The target is a CpXC domain-containing protein from Bacteroidota, possibly a single domain of it: MENHFICPHCRGHLKVGDYIIFKIRNQEREKGLLLLHPEIGNYTSIKHPQFTIREGERIDFFCPLCMQSLDAAMDENLVHVTMIDAEDKAHDIYFSRIAGEKSTYQVSEEGIRATGEHSYRYTYFKMTDDMIRYLKT

The starting binder is a nanobody, numbered sequentially along its chain like the target: QVQLVESGGGLVQPGGSLRLSCAASGSISGFLAVGWYRQAPGEQRESVASMIFGRYKDYADSVKGRFTISRDNAKNTVALQMNSLKPEDTAVYYCHAIGKPYGDKNHYWGQGTQVTVSS

Here is the predicted structure of the unmutated complex.
């Protein structure tokens, strides 16, 4: 069973074939499509060669179906999509909108997993265990 | 500022069920945590159930398998389904929330709703 990726707003399917499809906009406000690998932690991407992305650039992500921003509600530097795993369980997937930043977070009912060499930059995901212990006292 | 208002408390027999609801005056989308605490007379306030980042659910050991936390984003509410209630569950139940990570990070508390489990 393969994972499914859906828009958290319209629940439209974002994965076609081997790629998750986004509408994007760069800082020059040029629009394009970005295809991302669905494997968590694989940062392979495909875009039109004339669409420019610079390292460190903040890229805007939109659902190509409903056109809503995919900004994560808790942190505008993260993009939010919903993944449905092979066991039909939902996960919230957060990844960085900053070009070149390899930070991905997967939140389920059972826990939180961080992936990518820059995942230390969003420290509140790593503090969840400490926060839970604090809340219990 | 967000205001939290609980409802659904009351008197119930052991083994019974209650559903608590917490209505928020503003959006709780993106809040670090929302959940429920309780305080029995003469005891410290304790965490009952929390929903962290909108999906990660954490429960006190004493309520696991009996209580279920849920959220309704359309109604901007958080609910606690309490099944198989015991006299030891008698307490004032408080809705609680923690704001966004980089935002106000304030703790918000409701006024509380009484739950009494008695024969």
């Amino acid at each position: 069973m393969e994972n499914h990726f859906i828009c958290p707003h319209c629940r439209g399917h974002l994965k076609v074939g081997d790629y998750i499809i986004f509408k994007i906009r760069n800082q020059e406000r040029e629009k394009g499509l970005l295809l991302l690998h669905p494997e968590i932690g694989n940062y392979t991407s495909i875009k039109h060669p004339q669409f420019t992305i610079r390292e460190g650039e903040r890229i805007d992500f939109f659902c190509p179906l409903c056109m809503q921003s995919l900004d994560a509600a808790m942190d505008e530097n993260l993009v939010h999509v919903t993944m449905i795993d092979a066991e039909d369980k939902a996960h919230d997937i957060y990844f960085s909108r900053i070009a070149g930043e390899k930070s991905t977070y997967q939140v389920s009912e059972e826990g939180i997993r961080a992936t990518g060499e820059h995942s230390y930059r969003y420290t509140y995901f790593k503090m969840t265990d400490d926060m839970i212990r604090y809340l219990k006292t | 500022q967000v205001q939290l208002v609980e409802s659904g408390g009351g008197l119930v027999q052991p083994g019974g069920s209650l559903r608590l609801s917490c209505a928020a005056s503003g959006s709780i989308s993106g809040f670090l945590a929302v959940g429920w605490y309780r305080q029995a007379p003469g005891e410290q306030r304790e965490s009952v159930a929390s929903m962290i980042f909108g999906r990660y659910k954490d429960y006190a050991d004493s309520v696991k398998g009996r209580f279920t936390i849920s959220r309704d984003n359309a109604k901007n509410t958080v609910a606690l389904q309490m099944n198989s209630l015991k006299p030891e569950d008698t307490a004032v139940y408080y809705c609680h929330a923690i704001g966004k990570p980089y935002g106000d990070k304030n703790h918000y508390w409701g006024q509380g709703t009484q739950v009494t489990v008695s024969s």

All structures and effects on binding described here are computed predictions that have not been tested by experiment.

## Mutant 1: Gly30Trp

The binder's Gly30, in CDR1, only grazes target Ala73 and Met74. Replacing it with tryptophan gives a predicted loss of affinity. Trp30 finds no lasting contact and the binder shifts on the target. Binder Tyr37, Phe53 and Lys100 gain contacts with target Leu135, Met131 and Met74, respectively, while binder Pro101 leaves target Tyr124. The large ring probably cannot be accommodated in the original pose.

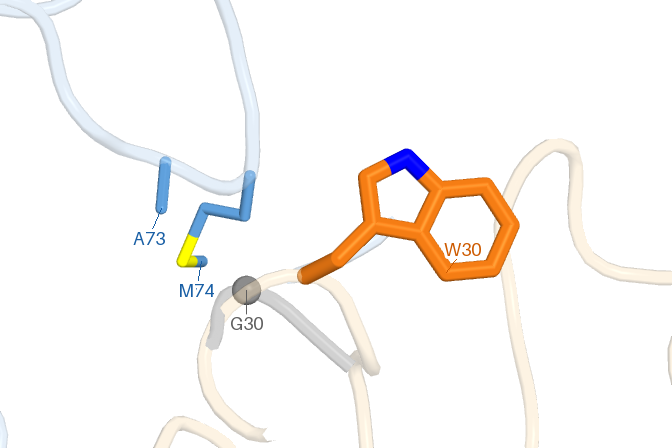
Gly30Trp beside target Ala73 and Met74, with the old residue in gray, the new one in orange and target residues in blue. Each close-up shows one of several predicted models, with close polar atoms joined by dashes; a bond that most other predictions lack is treated as absent in the text.

## Mutant 2: Ile98Tyr

Ile98, in the binder's CDR3, makes marginal contact with target Leu135. With tyrosine here, predicted affinity decreases sharply. The mutant cannot be placed reliably on the target, so its contacts are unknown. A longer, rigid side chain may crowd the interface or disturb the base of CDR3.

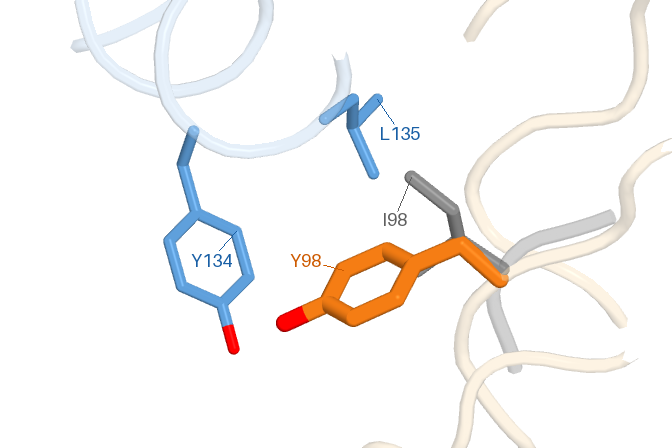
Ile98Tyr with target Tyr134 and Leu135.

## Mutant 3: Arg55Tyr + Tyr102Gly

Binder Arg55, in CDR2, forms a salt bridge with target Asp92 and lies against Ala90, His91, Val107, Ser108 and Glu109. Binder Tyr102, in CDR3, rests on target Asp75 and Tyr124. Changing both is predicted to be strongly deleterious, and no dependable pose emerges. Tyrosine cannot supply arginine's charge and glycine has no side chain to pack, so either change could be responsible.

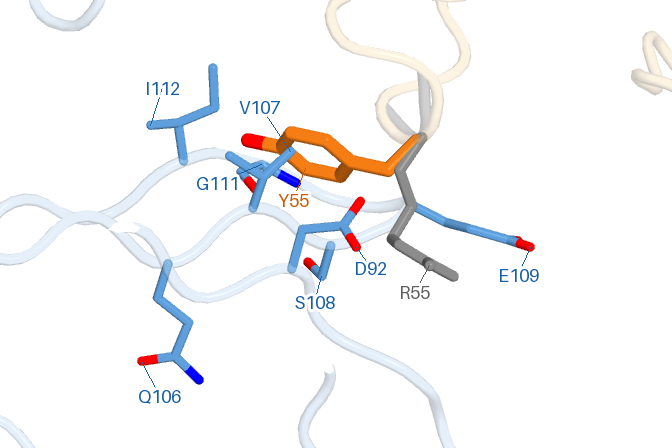
Arg55Tyr, overlaid on the earlier design's pose, near target Asp92, Val107, Ser108 and Glu109.

## Mutant 4: Pro101Asp

The binder's Pro101, in CDR3, packs against target Met74 and Tyr124. The predicted effect of aspartate is negative. Asp101 holds no stable contact, and binder Leu32 now reaches Met74. CDR2 also loosens: Arg55 loses its packing on target Asp92, Tyr56 its contact with Ile112, and Lys57 its backbone hydrogen bond to Glu109. Proline likely provides both a nonpolar surface and a restrained loop, and aspartate offers neither.

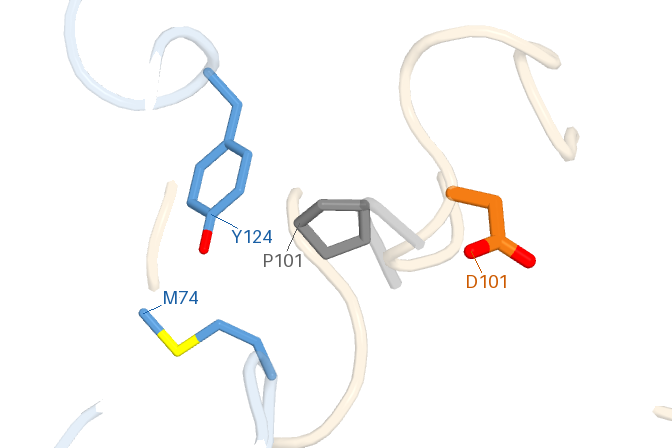
Pro101Asp with target Met74 and Tyr124.

## Mutant 5: Gly30Leu

Leucine now replaces binder Gly30, which lightly brushes target Ala73 and Met74. Predicted affinity decreases. Leu30 makes only faint contact with Ala73, and a new contact between binder His107 and target Tyr134 does not compensate. Neither leucine nor tryptophan gains useful packing here, which suggests that the site favors glycine's small size or backbone freedom.

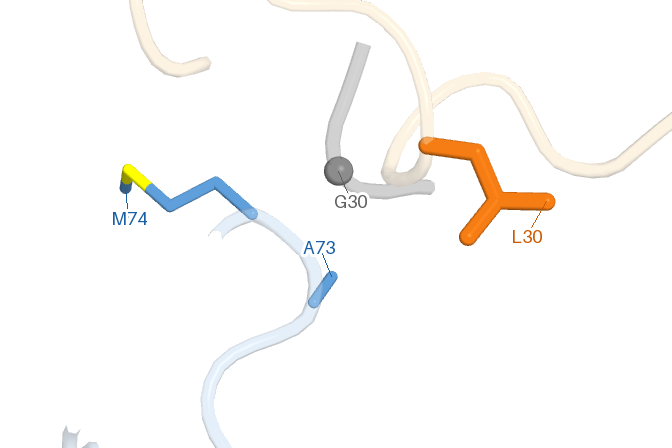
Gly30Leu with target Ala73 and Met74.

## Mutant 6: Lys57Arg

Lys57, in the binder's CDR2, engages target Glu109 through a backbone-to-backbone hydrogen bond, a salt bridge and packing. The swap to arginine is predicted to be deleterious. Arg57 keeps the hydrogen bond and salt bridge but loses the packing. Lysine's slimmer side chain may lie better along Glu109, in which case preserving the charge is not enough.

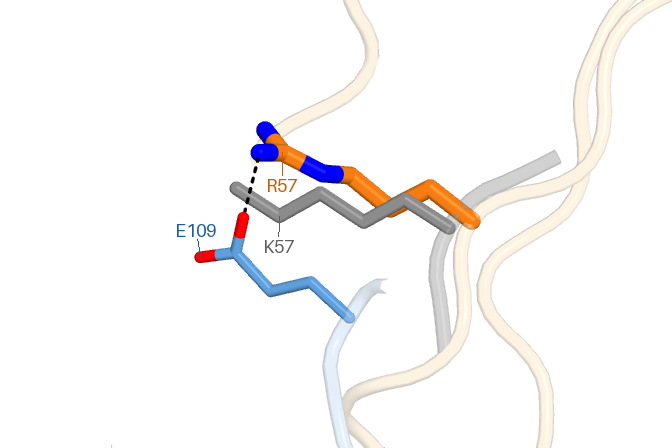
Lys57Arg with target Glu109.

## Mutant 7: Pro101Gln

Glutamine takes the place of binder Pro101, which sits against target Met74 and Tyr124. The result is a predicted loss. Like aspartate, Gln101 makes no persistent contact, and binder Leu32 again meets Met74. Because glutamine is neutral, charge alone cannot account for both results, and the missing proline ring is the likelier cause. The starting sequence remains the best design so far.

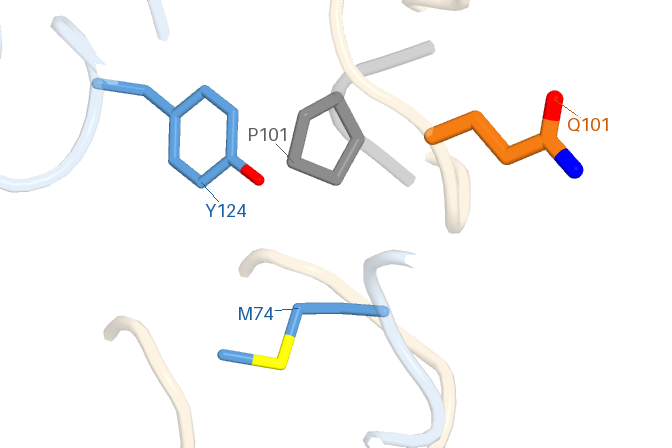
Pro101Gln with target Met74 and Tyr124.

## Mutant 8: Tyr102Thr

Binder Tyr102, which packs on target Asp75 and Tyr124, becomes threonine. Predicted affinity increases. Thr102 gives up Tyr124, keeps Asp75 and adds a hydrogen bond to the backbone of target Met74. A short polar side chain appears to suit this target loop better than an aromatic ring, since it can bond with the main chain at close range. Tyr102Thr is carried forward in the best design so far.

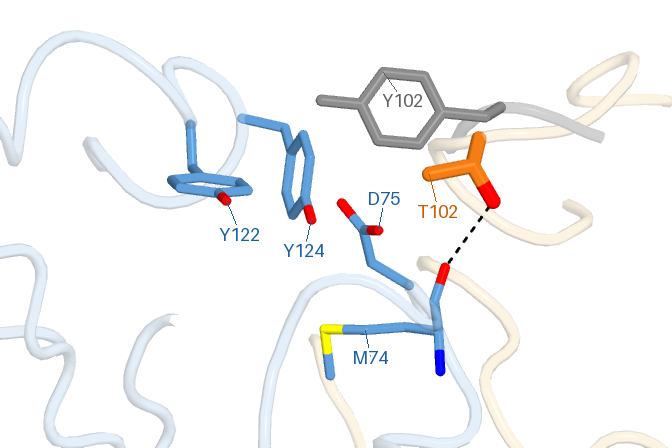
Tyr102Thr with target Met74, Asp75, Tyr122 and Tyr124.

## Mutant 9: Pro101Thr + Lys105Arg

Both changes lie in the binder's CDR3, where Pro101 contacts target Met74 and Tyr124 and Lys105 has no regular partner on the target. Together they bring a large predicted loss. Neither new residue holds a contact. Binder Leu32 and Lys100 settle against Met74, but Thr102 loses both its hydrogen bond to Met74 and its packing on Asp75. This fits the idea that proline positions the loop, although Lys105Arg may share the responsibility.

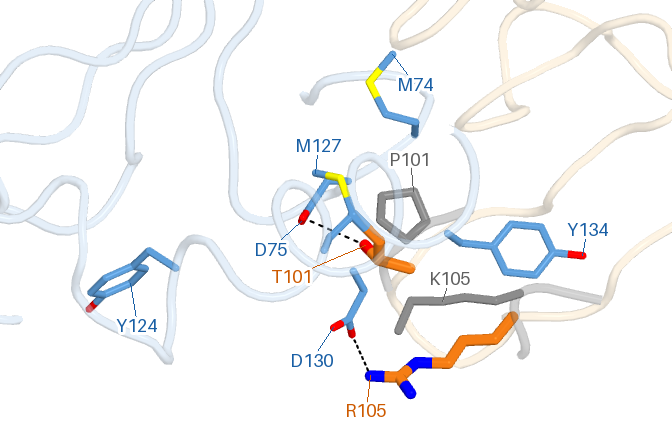
Pro101Thr + Lys105Arg with target residues including Met74, Asp75, Tyr124 and Tyr134.

## Mutant 10: Ile52Ser + Tyr56Val

In the best design so far, binder Ile52 packs on target Leu135, having touched Ile132 in the starting design. Binder Tyr56 covers target Glu110, Gly111 and Ile112. The predicted effect of shrinking both CDR2 residues is strongly negative, and the model finds no trustworthy pose. Too little nonpolar surface may remain to hold CDR2 in place, though the two contributions cannot be separated.

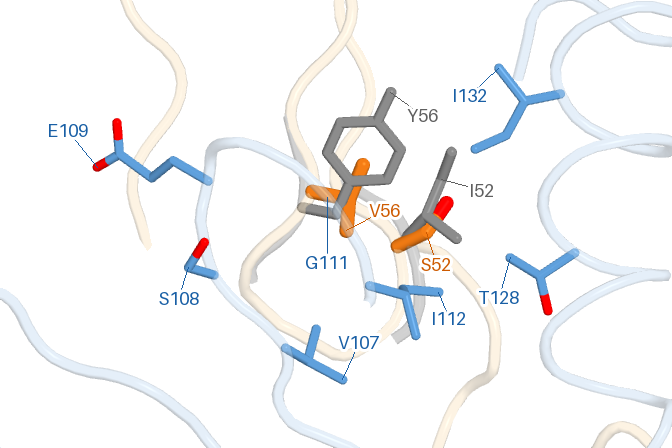
Ile52Ser + Tyr56Val with target residues including Glu109, Gly111, Ile112, Thr128 and Ile132.

## Mutant 11: Lys105Val

Binder Lys105, which has no consistent contact with the target, is changed on its own to valine. Predicted affinity decreases steeply. Val105 has no target partner either, yet three contacts disappear: the backbone hydrogen bond from binder Lys57 to target Glu109, the hydrogen bond from binder Lys100 to target Ala73, and the packing of binder Pro101 on target Met74. Binder Leu32 moves against Met74 and Tyr124. Local contacts do not explain this, and an indirect effect on the shape of CDR3 is possible.

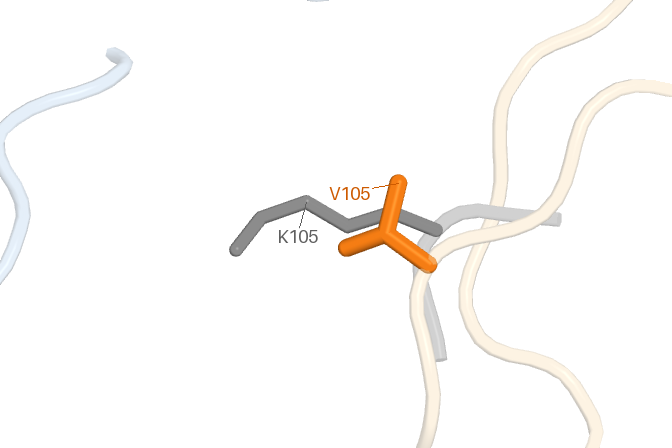
Lys105Val, with the earlier binder overlaid on the new pose and no target residue near enough to draw.

## Mutant 12: Tyr56Trp + Lys100Thr

Binder Tyr56 lies across target Glu110, Gly111 and Ile112, while Lys100, in CDR3, hydrogen-bonds to the backbone of target Ala73. This pair of changes is predicted to be highly deleterious. The mutant's placement is too uncertain to assign contacts. Tryptophan may be too bulky for its site, threonine may be too short to reach Ala73, or both.

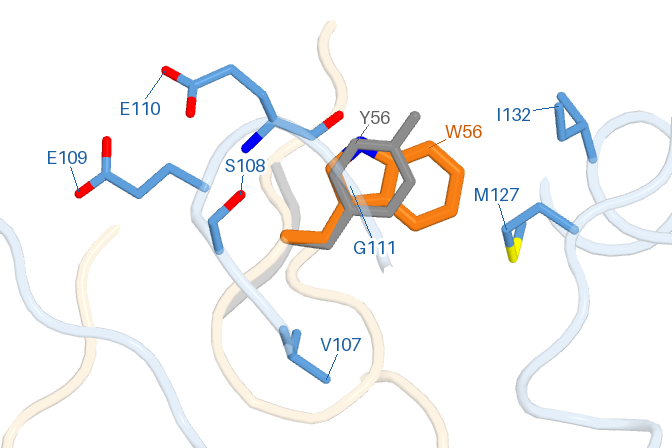
Tyr56Trp with target residues including Val107, Ser108, Glu109, Glu110 and Gly111.

## Mutant 13: Asp58Leu + Lys100Leu

Binder Asp58, in CDR2, forms a salt bridge with target Lys136, and binder Lys100 bonds to the backbone of target Ala73. With leucine at both positions, the predicted effect is negative. Leu58 has no stable contact, while Leu100 packs on target Met74. That new packing apparently fails to repay the loss of the polar interactions, but the cost of each change is unknown.

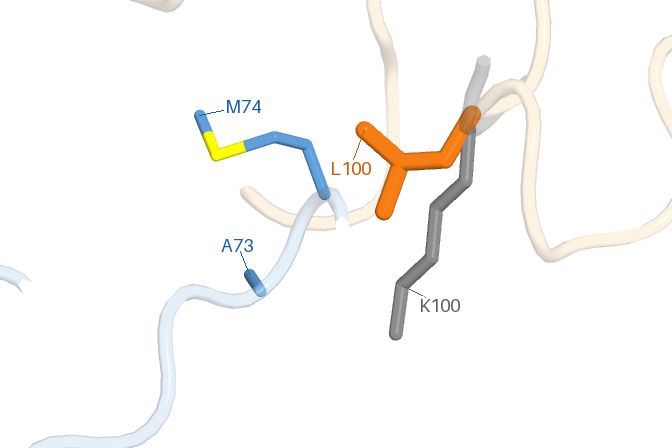
Lys100Leu with target Ala73 and Met74.

## Mutant 14: Ile52Phe + Tyr56Leu

These changes replace binder Ile52, which touches target Leu135, and binder Tyr56, which rests on target Glu110, Gly111 and Ile112. The combination yields a predicted gain. Phe52 packs against Thr128, Met131 and Ile132 on a target helix, and Leu56 keeps the contacts that tyrosine made. The phenyl ring plausibly covers the largely nonpolar helix face more fully, while leucine seems sufficient at 56. Neither change is tested alone, so the credit belongs to the pair. Both join Tyr102Thr in the best design so far.

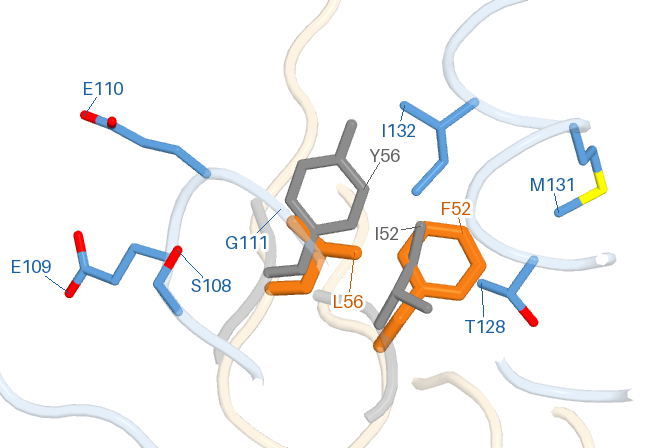
Ile52Phe + Tyr56Leu with target residues including Glu110, Gly111, Thr128, Met131 and Ile132.

## Mutant 15: Arg55Glu

Binder Arg55 pairs with target Asp92 and packs along Ala90, His91 and Val107 to Glu109. Reversing its charge causes a large predicted loss, with no credible pose for the complex. Glutamate would put a negative charge near Asp92 and Glu109, where repulsion is likely. Together with the tyrosine in mutant 3, this points to a need for a long, positively charged side chain.

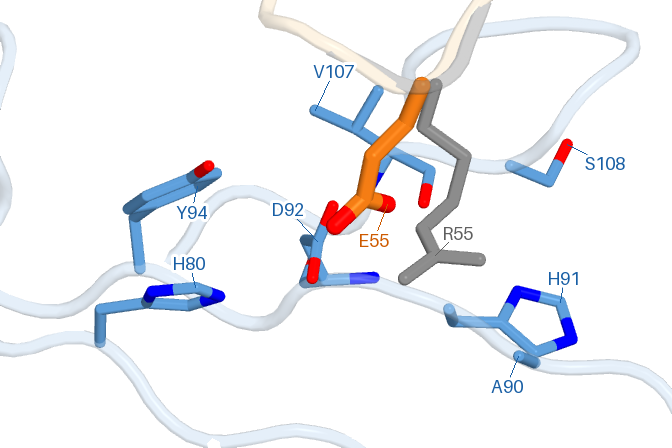
Arg55Glu, overlaid on the earlier design's pose, near target Ala90, His91, Asp92, Val107 and Ser108.

## Mutant 16: Phe53Asp

Phe53, in the binder's CDR2, nestles among target Met74, Ile112, Tyr124, Phe125 and Thr128. Aspartate here is predicted to be severely deleterious, and the binder can no longer be positioned with confidence. The change probably empties a hydrophobic pocket and brings a charge to a place poorly suited to it.

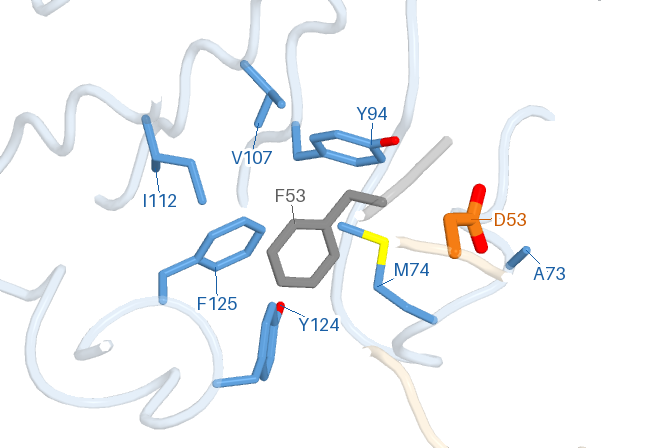
Phe53Asp with target residues including Met74, Ile112, Tyr124 and Phe125.

## What the predictions favor

The best design overall is mutant 14, which carries Ile52Phe + Tyr56Leu + Tyr102Thr. Its predicted affinity is far higher than that of the starting design, although the modeled interface is only moderately confident.

Its sequence is: QVQLVESGGGLVQPGGSLRLSCAASGSISGFLAVGWYRQAPGEQRESVASMFFGRLKDYADSVKGRFTISRDNAKNTVALQMNSLKPEDTAVYYCHAIGKPTGDKNHYWGQGTQVTVSS

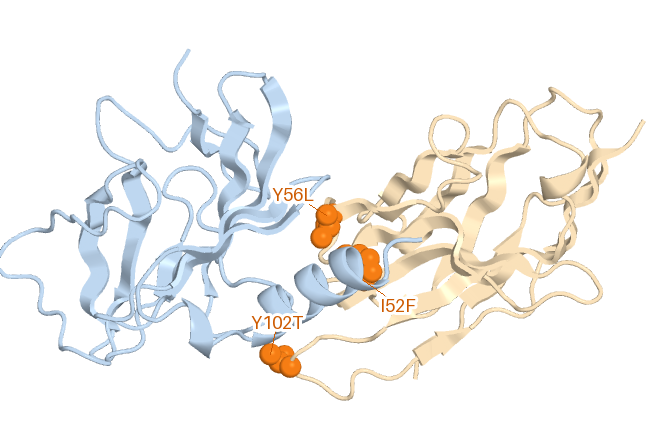
The whole final complex, with the target in pale blue, the binder in pale orange and the side chains that differ from the start as orange spheres.

The predictions favor a hydrophobic center supplied by the binder's CDR2. Phe53 occupies the pocket around target Met74, Ile112, Tyr124 and Phe125. Beside it, the preferred pair is an aromatic residue at 52, against target Thr128, Met131 and Ile132, and a medium-sized nonpolar residue at 56, against Glu110 to Ile112. The target's acidic residues call for positive partners, specifically binder Arg55 for Asp92 and binder Lys57 for Glu109.

In CDR3, the models favor hydrogen bonds to the target's loop backbone, from binder Lys100 to Ala73 and from the small, polar Thr102 to Met74. Between them, binder Pro101 packs on target Met74 and Tyr124.

The changes to avoid in the binder, on these predictions, are a negative charge at 53 or 55, arginine at 57, polar replacements for Pro101, and shrinking 52 and 56 together. Sparse contact is also no sign that a position is free to change: added bulk at Gly30 or Ile98 and valine at Lys105 all lower predicted affinity.